Designing a minibinder against a polymerase nucleotidyl transferase domain

The target is a polymerase nucleotidyl transferase domain-containing protein from the Parcubacteria group.

Target sequence: MCPRGVKKMDIEIIKKKSAPVFKKYGIQSAAVFGSAARGENGPDSDIDFLVRLGDEMGVYKFIGLKYDLEDALGKNVDLVSDRAINKYIKPYIEKDLTLIYER

Starting binder sequence: NPNILSPGELEAEPMAIWKRKHRRFIRTLEKVYAIMKENPNESVEKLGELIFEILKEEGIEASEEEIEALIAQQ

Here is the predicted structure of the unmutated complex.
Amino acid sequence: MCPRGVKKMDIEIIKKKSAPVFKKYGIQSAAVFGSAARGENGPDSDIDFLVRLGDEMGVYKFIGLKYDLEDALGKNVDLVSDRAINKYIKPYIEKDLTLIYER
Amino acid sequence: NPNILSPGELEAEPMAIWKRKHRRFIRTLEKVYAIMKENPNESVEKLGELIFEILKEEGIEASEEEIEALIAQQ
């Protein structure tokens, strides 16, 4: 149940608003995970993205991508590169993945 | 890179622990981003010094090569 009259953002809205940003940064693919993927996100919840970069991306572009996503979505974003997850945490992330963008 | 989780951490609450470490890492990268944005014409040597200080404050060890890689990938 959504609290306090603020609507949660659903997957289709996330896809629509984030796609131009992912295209701008040349992202290979992106998926949501965590509470947003499970439909459990609240109005103040971060949106968790797992992104596949394709090419190496430096701090300036990676953090710039995070901020541009936050501006487009009006929500805080937790951005995770596919290269940053290890074998022990991977099953916890992958169980809830929803693909939202693919180049 | 965040610390690798131990077997005990994996059994207790691995996503919560990992997420906390990951958010700390991202906050560190945001500080690095701010330095790079505020100093667009600064030398690699000076940026490296500033970034090293941020990483040291956060308890992150990084080689000169790793710091240069952060700068060179923009």
């Amino acid at each position: 149940m959504c609290p306090r009259g603020v609507k949660k953002m659903d997957i289709e809205i996330i896809k629509k608003k984030s796609a131009p940003v992912f295209k701008k940064y040349g992202i290979q693919s992106a998926a949501v995970f965590g509470s947003a993927a499970r439909g459990e996100n609240g109005p103040d919840s971060d949106i968790d993205f797992l992104v596949r970069l394709g090419d190496e991306m430096g701090v300036y572009k990676f953090i710039g991508l995070k901020y541009d996503l936050e501006d487009a979505l009006g929500k805080n974003v937790d951005l995770v590169s596919d290269r940053a997850i290890n074998k022990y945490i991977k099953p916890y992330i992958e169980k809830d993945l929803t693909l939202i963008y693919e180049r | 890179n965040p610390n690798i989780l131990s077997p005990g951490e994996l059994e207790a609450e691995p996503m919560a622990i990992w997420k906390r470490k990951h958010r700390r890492f991202i906050r560190t990268l945001e500080k690095v981003y701010a330095i790079m944005k505020e100093n667009p014409n600064e030398s690699v040597e000076k940026l490296g010094e500033l970034i090293f200080e941020i990483l040291k404050e956060e308890g992150i060890e990084a080689s000169e090569e790793e710091i240069e890689a952060l700068i060179a990938q923009q």

All structures and binding outcomes described here are computed predictions, not measurements.

1. The binder's Arg23, in helix 2, forms salt bridges with the target's Asp46 and Asp78 and rests against the latter. What does changing Arg23 to Lys do? Result: The mutant is level with the starting design by the score, so the starting design remains the current lead. Lysine keeps both salt bridges without the close packing, suggesting that either positive side chain suits this acidic patch.

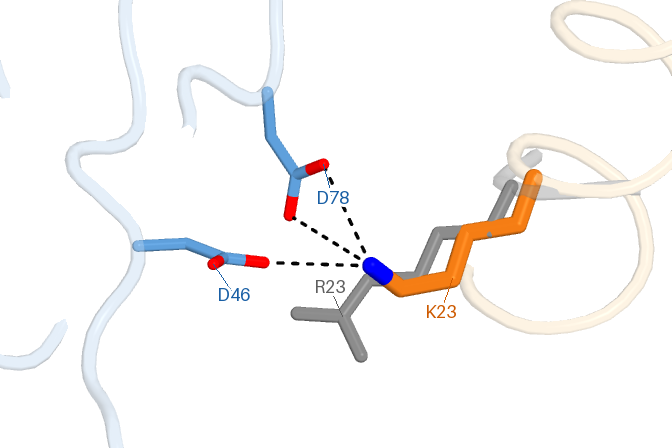
Arg23 to Lys beside the target's Asp46 and Asp78, with the old side chain gray, the new one orange and target residues blue. Throughout, dashed lines are the polar contacts of just the one model drawn; a bond that most other predictions lack is treated as absent in the text.

2. Further along helix 2, the binder's Ile26 lies against the target's Lys66. How does Ile26 to Leu fare? Result: The substitution is computed to be neutral and is not kept. Leucine only grazes the target's Phe62, Ile63, Lys66, Asp78 and Leu79, while contacts elsewhere are both gained and lost. The site appears to tolerate different branching in a hydrophobic side chain of the same size.

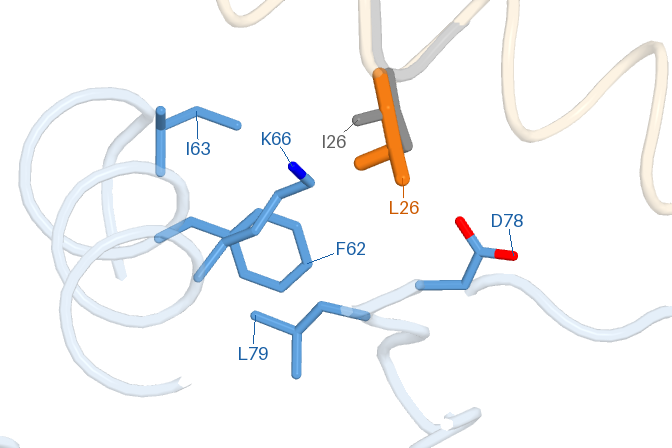
Ile26 to Leu, with the target's Phe62, Ile63, Lys66, Asp78 and Leu79.

3. Glu30, in the binder's helix 2, touches the target's Ile63 and Tyr67, forms a salt bridge with Lys66 and hydrogen-bonds to Tyr67. What follows from Glu30 to Val? Result: This is expected to hurt, and Glu30 stays. Valine retains only the contact with Ile63. It is probably too short and nonpolar for a position with polar partners, and it is generally less suited to a helix.

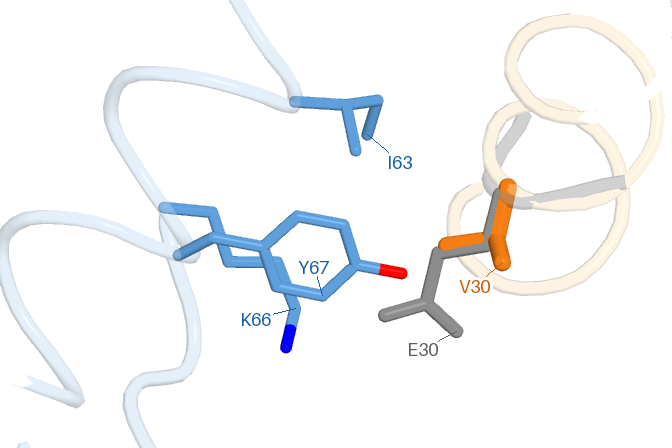
Glu30 to Val, with the target's Ile63, Lys66 and Tyr67.

4. In helix 2, the binder's Val32 meets the target's Val59, and its Met36 meets the target's Tyr60. What happens when Val32 to Ile is combined with Met36 to Leu? Result: The mutant is superior by the score and becomes the current lead, carrying both substitutions forward. Each new side chain keeps its predecessor's partner but touches it only lightly, so the contacts do not explain the gain. Both remain hydrophobic, like the surface they face, and neither can be credited alone.

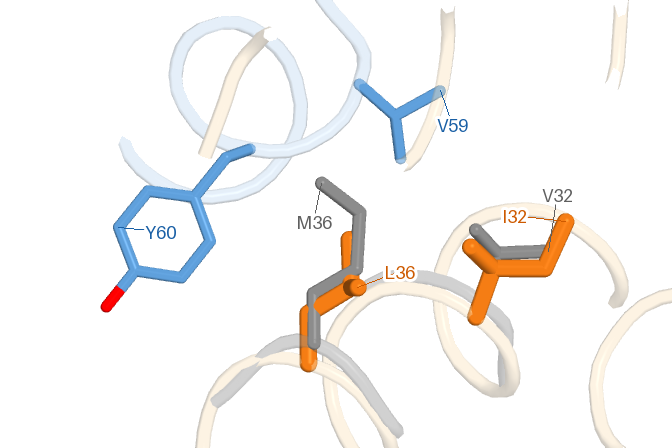
Val32 to Ile and Met36 to Leu, with the target's Val59 and Tyr60.

5. The binder still has Ile26 lying against the target's Lys66. How does an aromatic substitution, Ile26 to Phe, compare with the current lead? Result: It is computed to be strongly unfavorable and is discarded. The binder can no longer be placed reliably on the target, so there are no new contacts to interpret. Since leucine is tolerated, a plausible inference is that the larger, rigid ring does not fit.

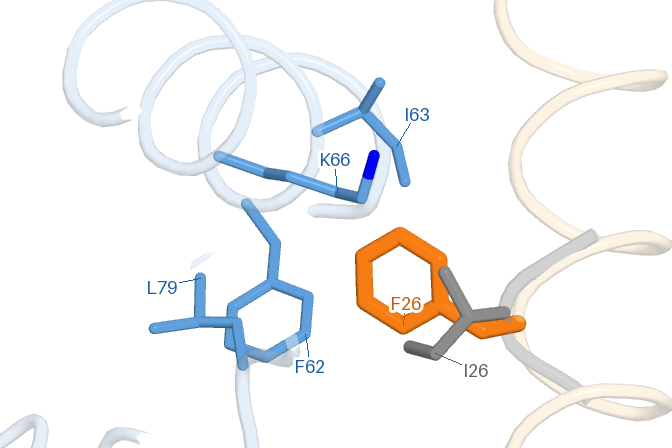
Ile26 to Phe, with the target's Phe62, Ile63, Lys66 and Leu79.

6. In the current lead, Glu11 of helix 1 touches the target's Tyr92 and Lys95, forming a salt bridge with Lys95 while sitting near the like-charged Asp96. What is the effect of Glu11 to Asn? Result: It is expected to make little difference and is not adopted. Asparagine has no lasting contact with the target, while the binder's Ile32 settles against the target's Val59. Losing an attraction and a repulsion together may balance out, or neither may matter much.

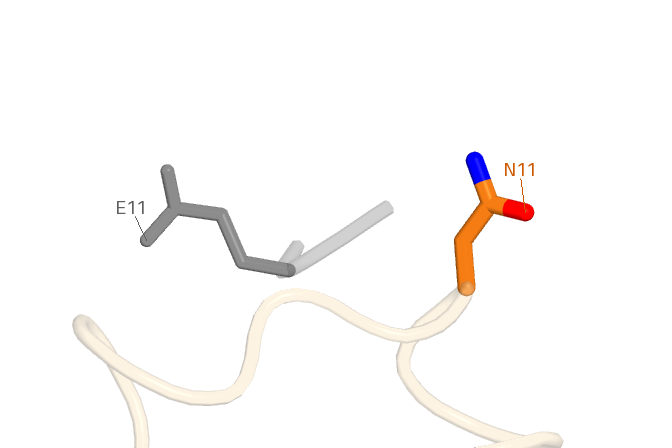
Glu11 to Asn, with the old binder laid onto the new pose and no target residue near enough to draw.

7. Glutamine has glutamate's length without its charge. With the binder's Glu11 next to the target's Tyr92, Lys95 and Asp96, what does Glu11 to Gln do? Result: By the score the mutant is about equal to the current lead, which stands. Glutamine merely brushes Tyr92, suggesting that the salt bridge with Lys95 brings little net benefit.

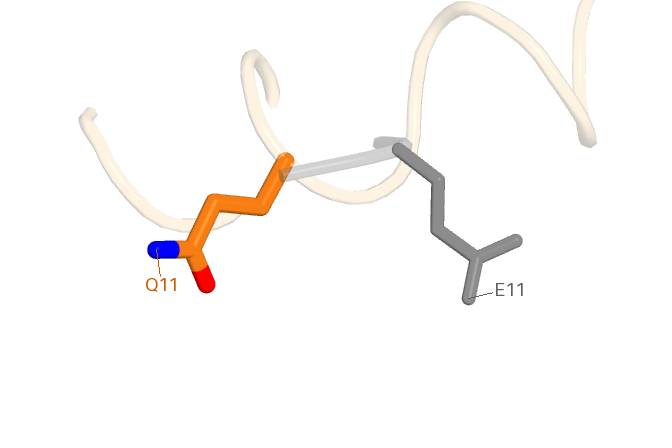
Glu11 to Gln, with the old binder overlaid on the new pose and no target residue close enough to show.

8. Aspartate keeps the charge on a shorter side chain. Starting from the same contacts with the target's Tyr92 and Lys95, how does the binder respond to Glu11 to Asp? Result: The computed effect is neutral, and Glu11 is retained. Aspartate finds no steady partner, and the binder's Ile32 again closes on the target's Val59. Reaching the target from position 11 seems to be optional.

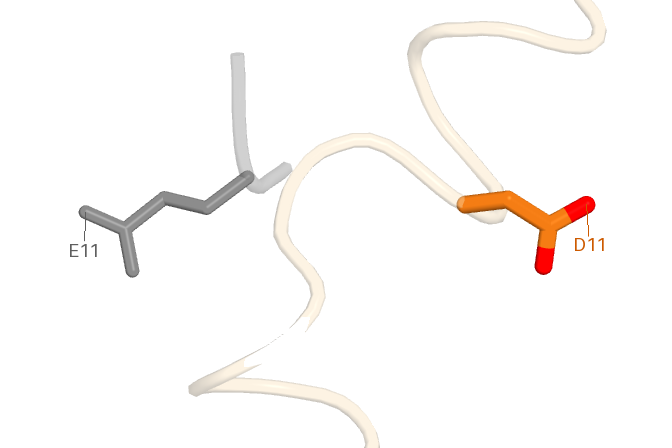
Glu11 to Asp, with the old binder superimposed on the new pose and no target residue within drawing range.

9. Leu29, in the binder's helix 2, makes hydrophobic contact with the target's Val59 and Ile63. What comes of Leu29 to Ala? Result: The substitution is computed to be favorable and joins Ile32 and Leu36 in the current lead. Alanine still touches both partners. Elsewhere, the binder's Trp18 gains a hydrogen bond to the backbone of the target's Ala84 and loses contact with Ile85 and Ile93, and the binder's Met15 also leaves Ile93. A small, helix-favoring residue may let helix 2 seat differently on this surface.

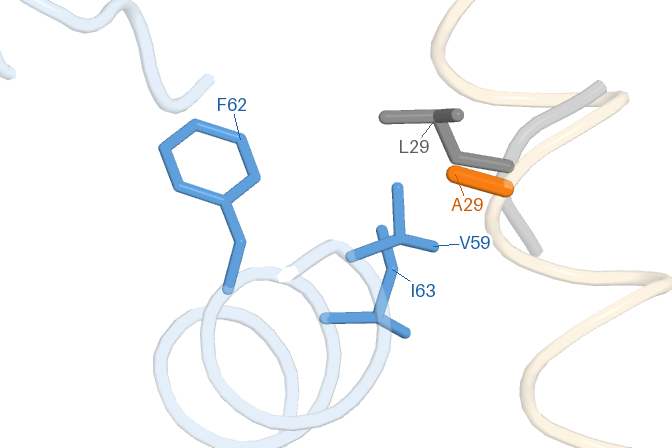
Leu29 to Ala, with the target's Val59, Phe62 and Ile63.

10. The binder's Glu30 still touches the target's Ile63 and Tyr67, with a salt bridge to Lys66 and a hydrogen bond to Tyr67. Where does Glu30 to Gln leave the design? Result: It is expected neither to help nor to hurt, so Glu30 stays. Glutamine loses the salt bridge but keeps the Ile63 contact and the Tyr67 hydrogen bond. Set beside the valine mutant, this suggests that reach and hydrogen bonding matter more here than charge.

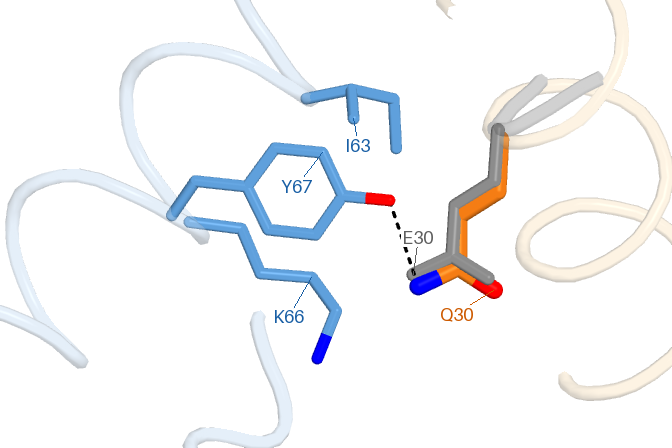
Glu30 to Gln, with the target's Ile63, Lys66 and Tyr67.

11. In the current lead, Glu11 touches only the target's Tyr92, and Leu36 rests on the target's Tyr60. What do Glu11 to Lys and Leu36 to Pro do together? Result: The mutant is inferior by the score, and both substitutions are dropped. Lys11 has no stable target contact, Pro36 still meets Tyr60, and the binder's Ile26 gains contact with the target's Phe62. Proline is the likelier cause, since it disrupts helical hydrogen bonding and position 11 has been tolerant, but neither substitution is tested alone.

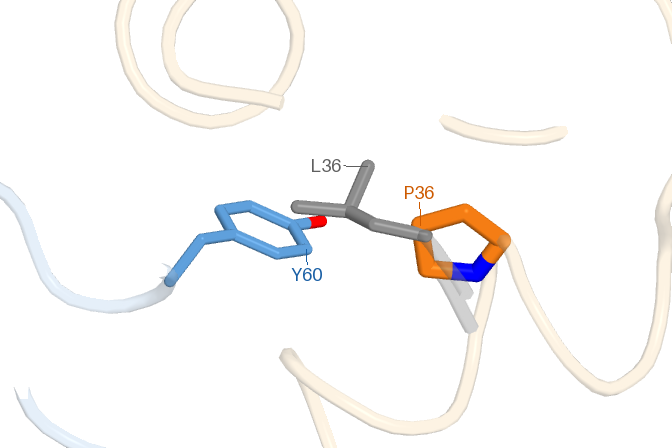
Leu36 to Pro, with the target's Tyr60.

12. The binder's Arg24 sits in helix 2 without any persistent contact with the target. Does Arg24 to Lys change the prediction? Result: It is computed to be neutral, and the current lead is unchanged. Lysine likewise finds no steady partner, as seems reasonable for a swap that preserves charge outside the contact surface.

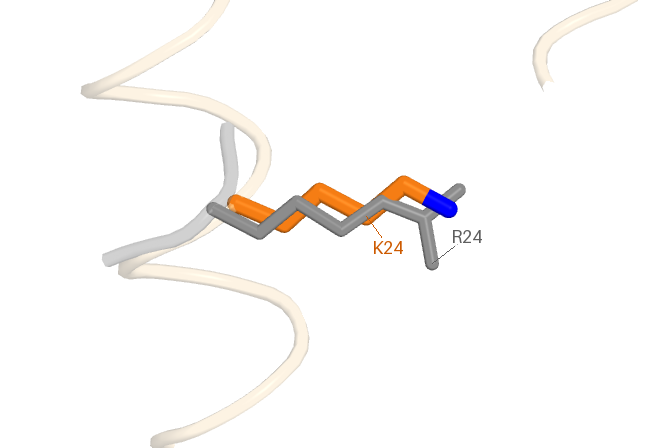
Arg24 to Lys, with no target residue near enough to draw.

13. Tyr33, in the binder's helix 2, lies across the target's Tyr60, Ile63, Gly64 and Tyr67, and the binder's Leu36 also meets Tyr60. How does Tyr33 to Ile with Leu36 to Ala fare? Result: The pair is expected to hurt greatly and is not kept. Ile33 reaches only Tyr60 and Ile63, and Ala36 has no steady contact. The binder's Trp18 loses its hydrogen bond to the target's Ala84, although other contacts appear, including a salt bridge from the binder's Lys19 to the target's Asp48. Poorer coverage of the tyrosine-rich surface is a likely reason, with each substitution's share unknown.

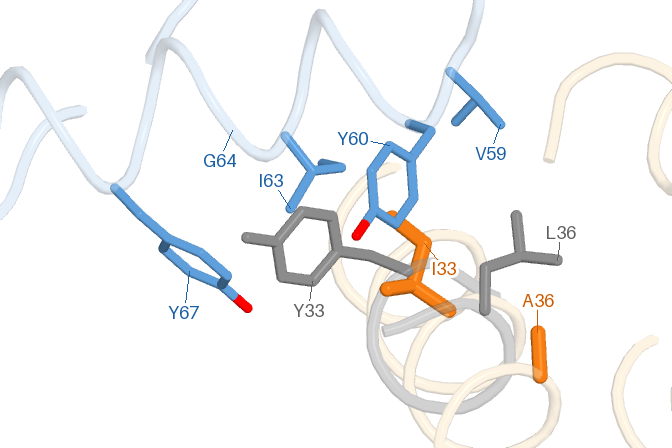
Tyr33 to Ile and Leu36 to Ala, with the target's Val59, Tyr60, Ile63, Gly64 and Tyr67.

14. The binder's Glu11 leans on the target's Tyr92. What does a lone charge reversal, Glu11 to Arg, bring? Result: The mutant roughly ties with the current lead by the score and is set aside. Arginine makes no lasting target contact, while the binder's Met15 regains the target's Ile93. A positive charge appears acceptable here, which strengthens the suspicion about proline in mutant 11.

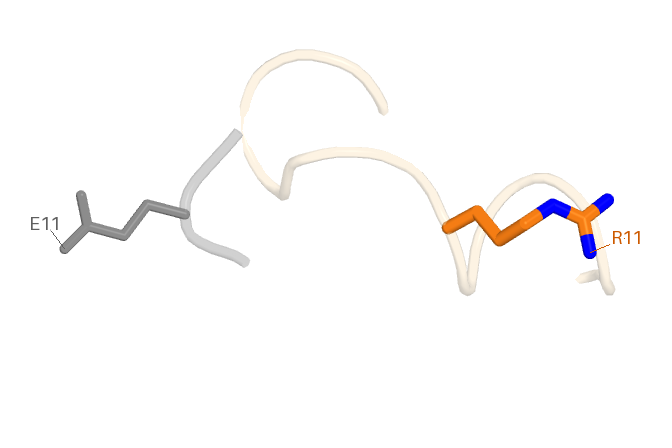
Glu11 to Arg, with the old binder laid onto the new pose and no target residue close enough to show.

15. Trp18, in the binder's helix 2, touches the target's Val80 and Ile89 and hydrogen-bonds to the Ala84 backbone. At the binder's C terminus, Gln74 rests against the target's Tyr60. What is the effect of Trp18 to Val with Gln74 to Leu? Result: The mutant is far inferior by the score, and neither substitution is carried forward. Val18 keeps only Ile89, and Leu74 just skims the target's Val59 and Tyr60. The binder shifts, bringing its Ala12 onto the target's Tyr88 and its Gln73 away from the target's Gly58. Losing tryptophan's broad ring and hydrogen bond may be responsible, but the substitution at position 74 could also contribute.

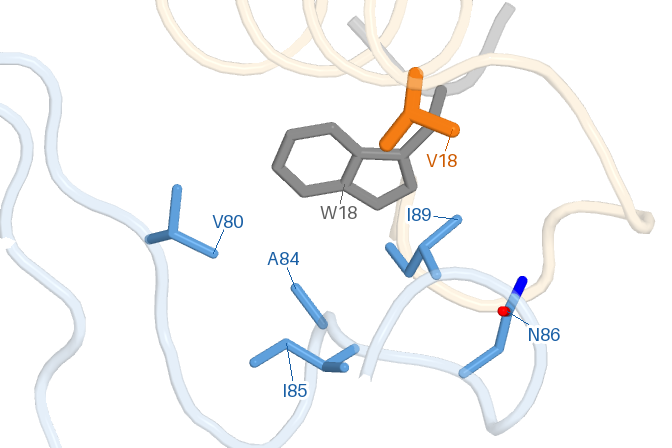
Trp18 to Val, with the target's Val80, Ala84, Ile85, Asn86 and Ile89.

16. Leu55, in the binder's helix 3, has no regular contact with the target. What does Leu55 to Tyr do? Result: It is expected to help, and the mutant becomes the current lead. Tyr55 has no steady target contact either. However, the binder's Gln74 now touches the target's Gly58 and hydrogen-bonds to the backbone of Val59 and Tyr60. Meanwhile, the binder's His22 loses its hydrogen bond to the target's Leu79 backbone, and the binder's Tyr33 leaves the target's Gly64. The benefit is probably indirect, perhaps through a change in the binder's own packing that repositions its C terminus.

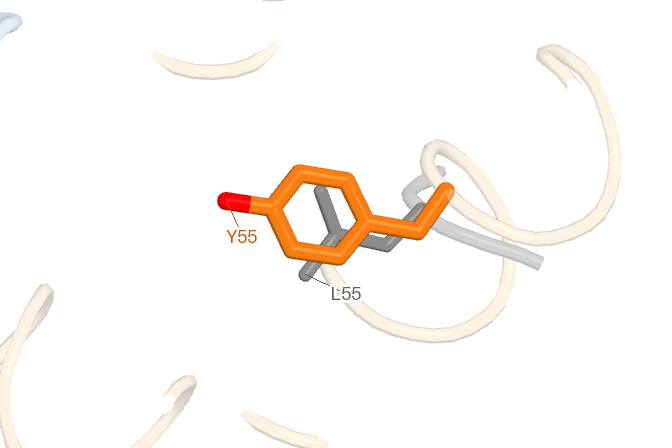
Leu55 to Tyr, with no target residue within drawing range.

The best design overall is mutant 16, which carries Leu29 to Ala, Val32 to Ile, Met36 to Leu and Leu55 to Tyr. It is far superior to the starting design by the score, and its interface is predicted with confidence.

Final binder sequence: NPNILSPGELEAEPMAIWKRKHRRFIRTAEKIYAILKENPNESVEKLGELIFEIYKEEGIEASEEEIEALIAQQ

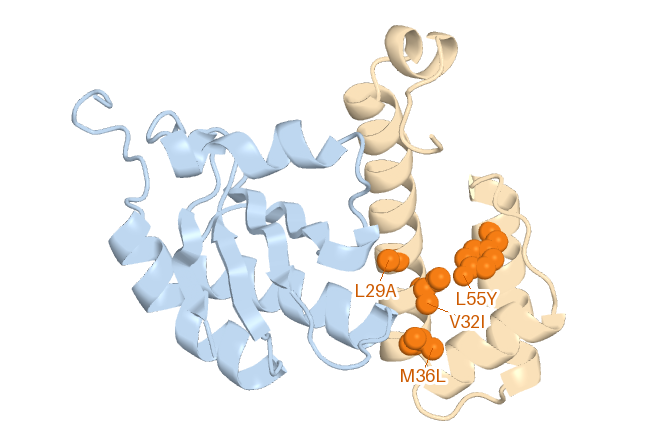
The whole final complex, with the target pale blue, the binder pale orange and the side chains that differ from the start as orange spheres.

The predictions favor a binder that lays helix 2 across the target's Val59, Tyr60, Phe62, Ile63 and Tyr67. On the binder, this surface is met by aromatic Phe25 and Tyr33, small Ala29, and aliphatic Ile32 and Leu36, the last two favored as a pair. Position 30 appears to need a long polar side chain, glutamate or glutamine, that can hydrogen-bond to the target's Tyr67.

Toward the other end of the helix, the favored design sets Trp18 against the target's Val80, Ala84 and Ile89, and His22 against the target's Asp78 and Val80. The binder's Glu9, Pro14 and Met15 cover the target's Tyr88 and Tyr92. The predictions also favor tyrosine at binder position 55, outside the interface, accompanied by hydrogen bonds from the terminal Gln74 to the target's backbone. Binder position 11 accepts polar residues of either charge or none, and positions 23 and 24 accept lysine as well as arginine.

The predictions argue against phenylalanine at binder position 26, where isoleucine or leucine serves, and against valine at position 30. On the less certain evidence of paired substitutions, they also disfavor proline at position 36, shrinking Tyr33 and Leu36 together, and replacing Trp18 and Gln74 with aliphatic residues.